# Fitting a nanobody to a HigA antitoxin

The surface this nanobody covers is a patch of helices and adjoining loops, where aromatic and small side chains lie among polar and charged ones. It belongs to a HigA family addiction module antitoxin from Xanthocytophaga.

Target sequence, possibly one domain of the protein: MEKEHPMHPGILLKKQLQSANIKAKFVAEKIHVSNSQFGDILNGKRRITPKIALLLEKEFGYRAKEWVRLQADYELELERIEMVNGVNESTL

Starting nanobody: EVQLQASGGGLVQAGGSLRLSCAASRSISDFFGMGWYRQAPGKQRELVASILGGGSTRYPDSVKGRFAISRDNAENTVYLQMNSLKPEDTAVYYCNTILRSGDTFWGQGTQVTVSS

Backbone model:
């Protein structure tokens, strides 16, 4: 409630890849997912699953547990926001 | 809040070599990545080498096989070895770092001039 909306970890990954000048399509090919699926991840429309996190770790050295943690934190904060809004509306 | 100091530029004849250094004010072992960029007058800044935290390196075709990025975590320094230099490599060279937050920090440029 005191924080701004949480940022999907895919948006963070997109920022990191852009900063490193790595095109999304090369990553998608390396981790064996479609460009559409990976694009959805980078735009915050699809979750970073533990399988995806492990593939990213293998290719780029960024620890999979950190991706899994960030995804869970995002989902928890999103649910917290929805429960506050839903509680207010349902009690009316 | 990372200070980067790029050095090692200068004037060199075509076919020559230079080694650039980029010293960081703190440990580089936990960064997402580091890179070298260049900007010639009137042109956009372009990547010439990058190294990720896991050691993976990337180069554009224009410098592949001639430039090599490396790092020394004990010295908190990233290097760019530039071989077989061409007049087209003349530019101001910048280093950057990418934190795990995705935030980037840039060093001051160092001028590289390759005479024909």
């Amino acid at each position: 409630m005191e924080k701004e909306h949480p940022m999907h970890p895919g948006i963070l990954l997109k920022k990191q890849l852009q900063s490193a000048n790595i095109k999304a399509k090369f990553v998608a090919e390396k981790i064996h997912v479609s460009n559409s699926q990976f694009g959805d991840i980078l735009n915050g429309k699809r979750r970073i699953t533990p399988k995806i996190a492990l593939l990213l770790e293998k290719e780029f050295g960024y620890r999979a547990k950190e991706w899994v943690r960030l995804q869970a934190d995002y989902e928890l904060e999103l649910e917290r926001i929805e429960m506050v809004n839903g509680v207010n509306e349902s009690t009316l | 809040e990372v200070q980067l100091q790029a050095s090692g530029g200068g004037l060199v004849q075509a076919g020559g070599s230079l080694r650039l250094s980029c010293a960081a004010s703190r440990s580089i072992s936990d960064f997402f990545g580091m890179g070298w960029y260049r900007q010639a007058p009137g042109k956009q800044r372009e990547l010439v080498a990058s190294i990720l935290g896991g050691g993976s390196t990337r180069y554009p075709d224009s410098v592949k096989g001639r430039f090599a990025i490396s790092r020394d975590n004990a010295e908190n320094t990233v290097y760019l070895q530039m071989n077989s230099l061409k007049p087209e490599d003349t530019a101001v060279y910048y280093c950057n770092t990418i934190l795990r937050s995705g935030d980037t920090f840039w060093g001051q440029g160092t001028q590289v001039t390759v005479s024909s």

Every structure and outcome here is computed rather than measured, reflecting how a structure prediction model judges the interface. Numbering is sequential along each chain, with no antibody scheme applied.

The nanobody starts with all three binding loops engaged. F32 in CDR1 rests on target Q16 and Y62, L52 in CDR2 meets target F60, and D103 in CDR3 forms a salt bridge with target K15. Each variant is built on the running best and compared with it.

## 1. What does L52S+G53H do?

In CDR2, L52 leans on target F60, while G53 has no steady partner.

Prediction: The pair is expected to be very damaging, so the starting design stays. The nanobody has no reliable placement, and either losing leucine's hydrophobic contact or adding histidine's bulk could be responsible.

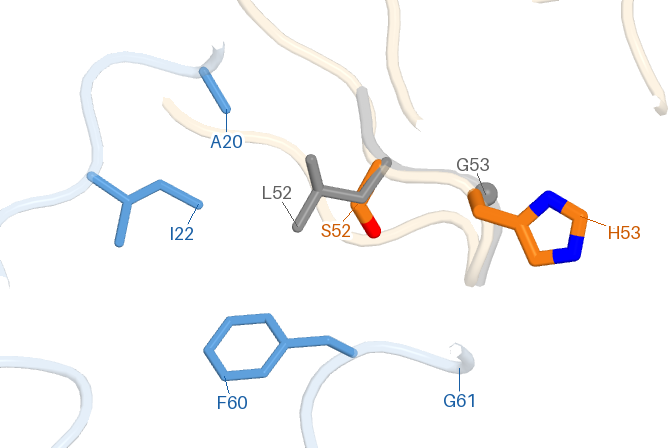
L52S+G53H near target A20, I22, F60 and G61, with old side chains gray, new ones orange and target residues blue. Dashes in these pictures mark polar contacts in a single prediction; a bond that most other predictions lack is treated as absent in the text.

## 2. How about G53H+I98V?

The swap at G53 now accompanies one in CDR3, where I98 lies against target S19 and A20.

Prediction: This is expected to be a stronger binder and becomes the running best. H53 hydrogen-bonds to the backbone of target G61 and rests on Y62. V98 keeps isoleucine's partners, and binder F32 gains target A20. Histidine may add an anchor while valine allows a closer fit, though neither is tested alone.

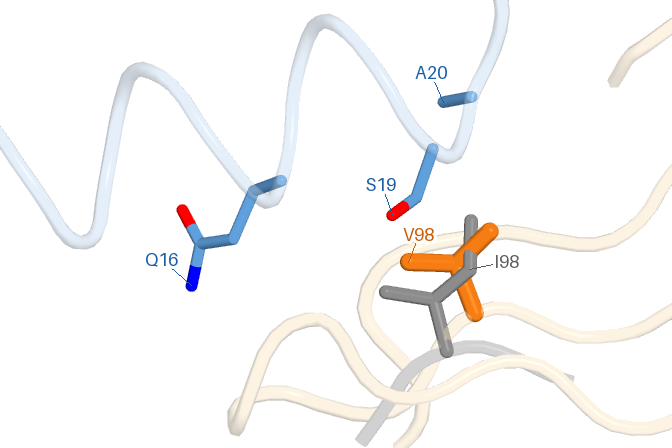
I98V beside target Q16, S19 and A20.

## 3. What happens with G102N?

G102 in CDR3 hydrogen-bonds through its backbone to target S19.

Prediction: The swap is predicted to diminish binding sharply and is dropped. No dependable complex emerges, perhaps because that bond needs a close approach or a backbone shape that favors glycine.

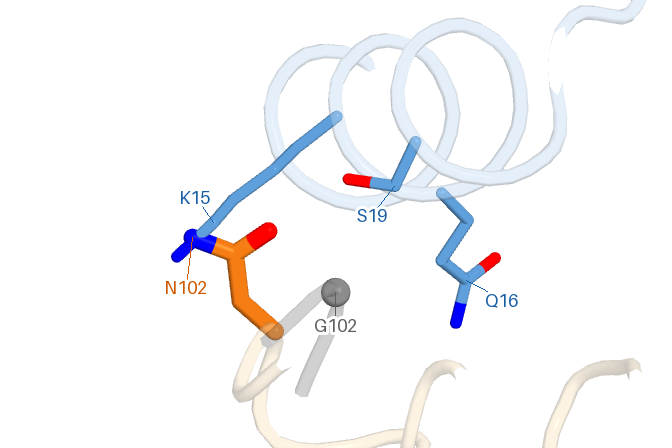
G102N near target K15, Q16 and S19.

## 4. How does R100Y fare?

R100 in CDR3 lies on target Y62, and its backbone bonds to target Q16.

Prediction: Tyrosine is predicted to be strongly deleterious, so arginine stays. The binding geometry becomes uncertain. A rigid ring tipped with a hydroxyl may not fit where flexible arginine does.

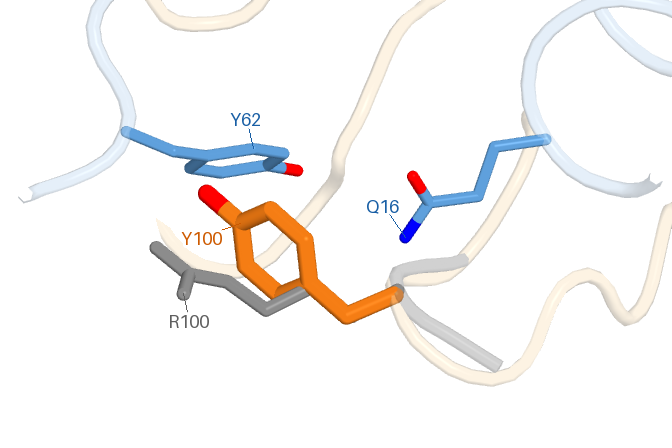
R100Y beside target Q16 and Y62.

## 5. What does L52S do alone?

Binder L52 now contacts target I22 and F60.

Prediction: A far weaker binder is expected, with no settled placement, and leucine is retained. In this background, small polar serine probably cannot make up for the lost hydrophobic packing.

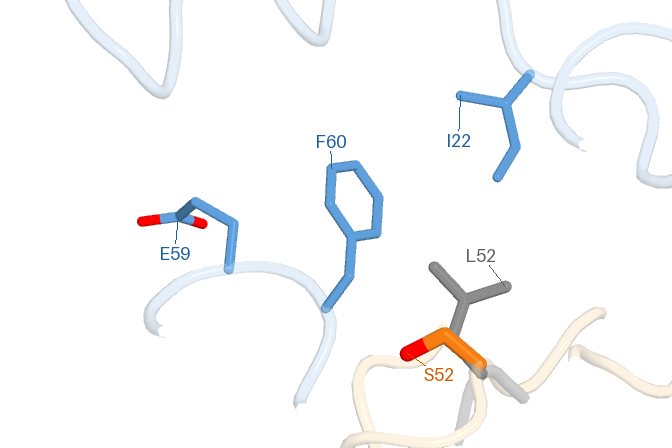
L52S near target I22, E59 and F60.

## 6. What about G102A+D103Y?

These CDR3 neighbors supply the backbone bond to target S19 and the salt bridge to target K15.

Prediction: The swaps are predicted to be highly damaging and are discarded. The model offers no trustworthy arrangement, but tyrosine cannot replace the negative charge, and alanine may crowd the loop.

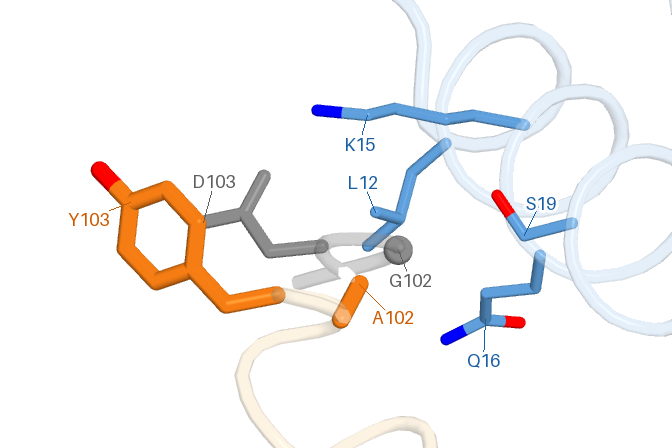
G102A+D103Y near target L12, K15, Q16 and S19.

## 7. What comes of F31I+H53Y?

The backbone of F31 in CDR1 bonds to target Y62. Binder H53 touches the same tyrosine and bonds to target G61.

Prediction: Binding is predicted to diminish greatly, and neither swap is kept. With the docking unresolved, one guess is that tyrosine is too long to reproduce histidine's fit. F31I could also reshape CDR1.

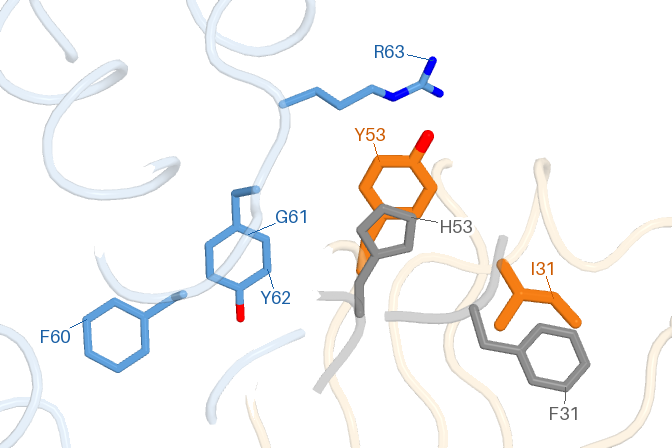
F31I+H53Y near target F60, G61, Y62 and R63.

## 8. How does H53R+V98T compare?

Binder H53 sits at target G61 and Y62, while binder V98 covers target S19 and A20.

Prediction: This variant is expected to bind much more weakly and is set aside, lacking a convincing pose. Arginine adds length and charge, and threonine brings a hydroxyl to a largely nonpolar contact. Either might disturb the fit.

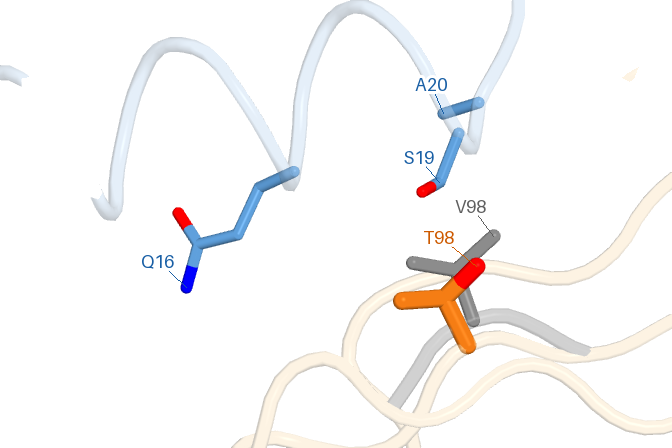
V98T beside target Q16, S19 and A20.

## 9. What does G33S change?

G33 follows F32 in CDR1 and makes no consistent target contact.

Prediction: Serine is predicted to be advantageous and joins the running best. It only grazes target A20, which explains little. It may instead steady the loop by limiting backbone motion.

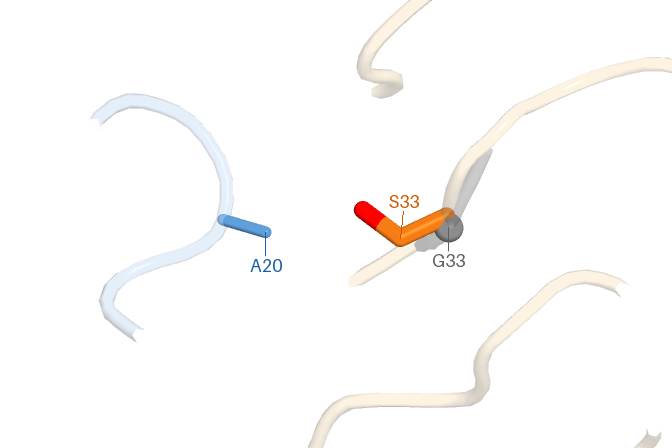
G33S near target A20.

## 10. What is the effect of T104A?

T104 in CDR3 hydrogen-bonds to target S19.

Prediction: The swap is predicted to boost binding and is carried forward. Alanine loses the bond and merely brushes S19, so the contacts do not explain the gain. Possibly the bond was worth little in competition with water.

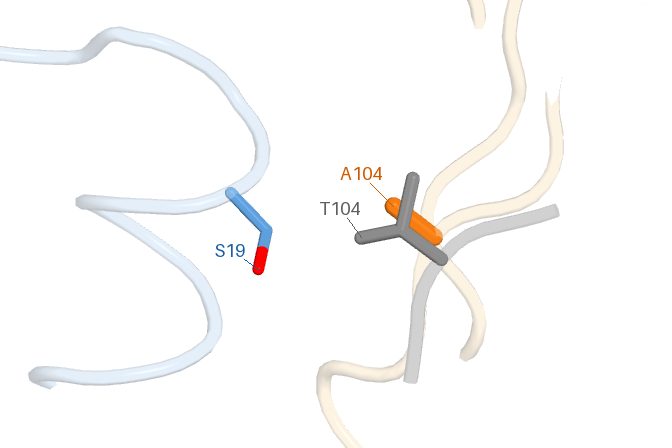
T104A beside target S19.

## 11. What happens with I28L+L52S+R100F?

I28 in CDR1 has no regular target partner, and binder L52 covers target I22 and F60. Binder R100 contacts target Q16 and Y62, close to the like charge of target R63.

Prediction: The trio is predicted to be beneficial and becomes the running best. F100 keeps the backbone bond to target Q16 and lies against G61 and Y62. S52 hydrogen-bonds to both the side chain and backbone of target E59 while touching F60. L28 still lacks a steady contact. Elsewhere, binder G54 gains a backbone bond with target E59, binder H53 meets target F60, and framework L47 regains target N21.

L52S alone is predicted to be very damaging, so context matters. Removing the charge repulsion may let the nanobody settle where serine can reach E59. Yet R100Y also removes that charge, suggesting that tyrosine's hydroxyl or the accompanying swaps make the difference.

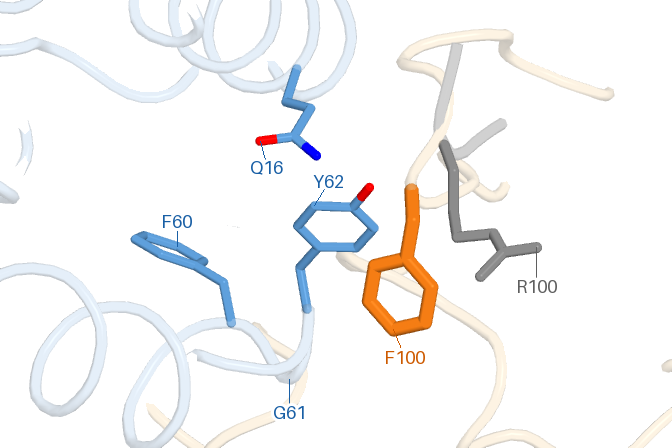
R100F among target Q16, F60, G61 and Y62.

## 12. How does F32W+S52R fare?

Binder F32 nestles among target Q16, L17, A20 and F60, while binder S52 bonds to target E59.

Prediction: The pair is predicted to be severely deleterious and is not kept. No clear binding mode remains. Both replacements are larger and may overfill snug sites, even though arginine could in principle pair with E59.

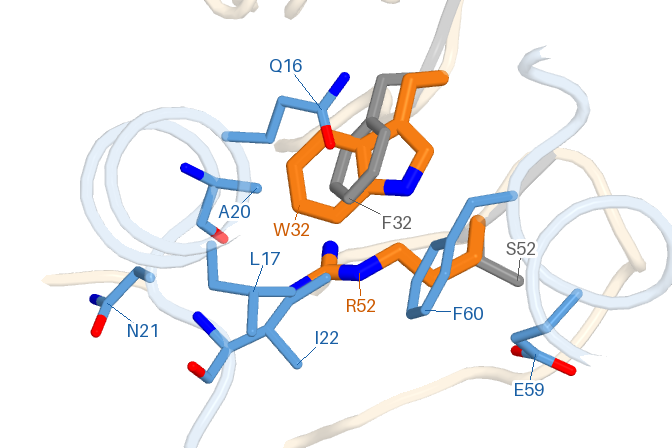
F32W+S52R near target Q16, L17, A20, E59 and F60.

## 13. What about F31W+V98Y?

Binder F31 now only skims target F60, and binder V98 remains against target S19 and A20.

Prediction: A much weaker binder is expected, leaving the running best unchanged. Its placement is unreliable. Tyrosine plausibly needs more room than the target helix allows, although tryptophan may contribute.

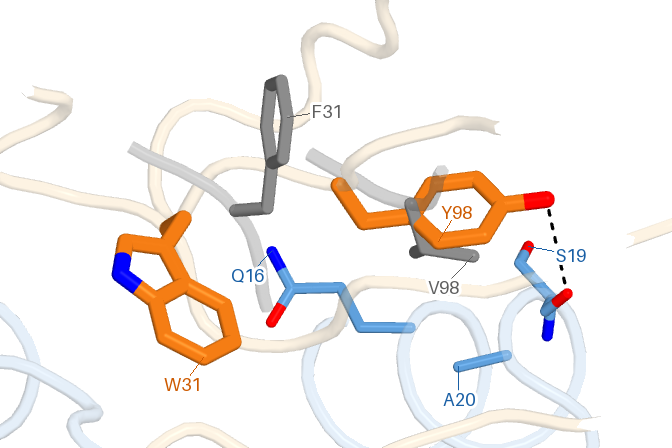
F31W+V98Y with target Q16, S19 and A20.

## 14. What does R58Q+L99G do?

R58 in CDR2 bonds to the backbone of target N21 and touches I22 and F26. L99 in CDR3 makes glancing contact with target Q16.

Prediction: Together the swaps are predicted to boost binding, and both are adopted. Q58 retains only target F26, and G99 stays marginal at target Q16. The contacts do not account for this, though a smaller residue at 58 or a freer CDR3 might ease the fit.

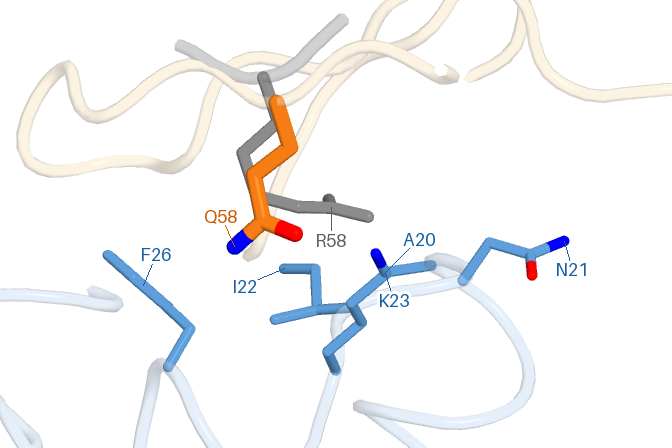
R58Q near target A20, N21, I22, K23 and F26.

## 15. How does H53Q+S56A compare?

In CDR2, H53 rests on target F60 and G61, while S56 touches target F26 and hydrogen-bonds to E59.

Prediction: This is expected to be a weaker binder, so the running best holds. Both positions keep their packing partners, and Q53 adds a backbone bond with target E59. Alanine loses serine's bond to E59, a plausible cost, though losing the histidine ring may matter too.

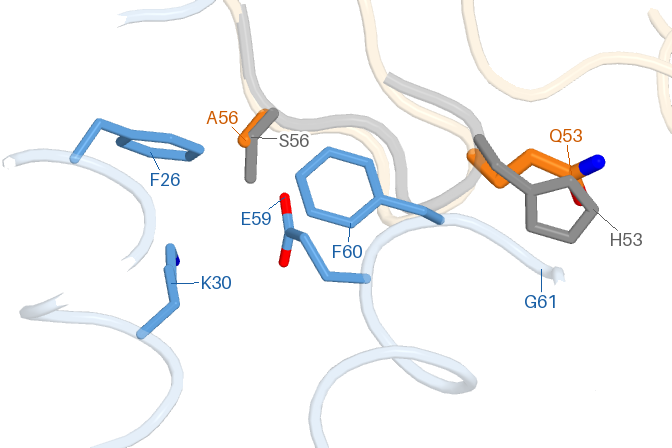
H53Q+S56A near target F26, K30, E59, F60 and G61.

## 16. What comes of F32A+S56R+V98I?

Binder F32 is surrounded by target L13, Q16, L17, A20 and F60. Binder S56 meets target F26 and E59, and binder V98 meets target S19 and A20.

Prediction: The combination is predicted to be very damaging and is dropped, with no credible complex to inspect. Removing the phenyl ring probably leaves a hydrophobic gap, but added bulk at 56 and 98 could share the blame.

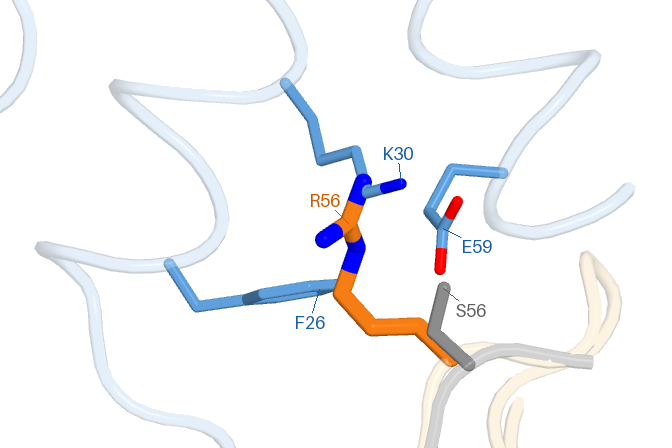
S56R near target F26, K30 and E59.

## What this target wants

The overall best is variant 14, predicted to bind far better than the start, with a confidently modelled interface. It carries I28L+G33S+L52S+G53H+R58Q+I98V+L99G+R100F+T104A.

Final nanobody: EVQLQASGGGLVQAGGSLRLSCAASRSLSDFFSMGWYRQAPGKQRELVASISHGGSTQYPDSVKGRFAISRDNAENTVYLQMNSLKPEDTAVYYCNTVGFSGDAFWGQGTQVTVSS

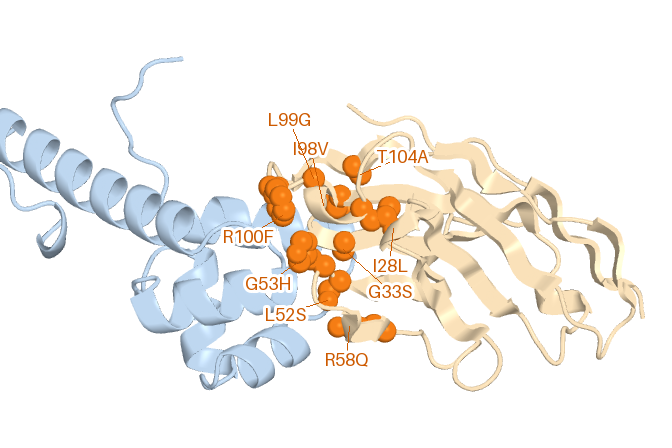
The final complex, with the target pale blue, the binder pale orange and side chains that differ from the start as orange spheres.

The predictions favor a closely fitted hydrophobic center. That means phenylalanine at binder position 32 against target L13, L17, A20 and F60, a compact valine at 98 over target S19 and A20, and phenylalanine at 100 on target G61 and Y62.

Around that center, they favor small polar residues in CDR2. Binder S52, S56 and the G54 backbone hydrogen-bond to target E59, while binder H53 covers target F60 and G61, and binder Q58 meets target F26. Serine at 52 is favored only in the company of I28L+R100F. In CDR3, the preference is to keep G102 for target S19 and a negative charge at 103 for target K15. Serine at 33 and alanine at 104 each help despite minimal contact.

The predictions argue against asparagine at 102 and, in the background tested, tyrosine at 100. Less certainly, since these swaps come in combinations, they disfavor resizing F32, replacing H53 or D103, removing the S56 hydroxyl, and putting long or bulky residues such as arginine at 52 or tyrosine at 98.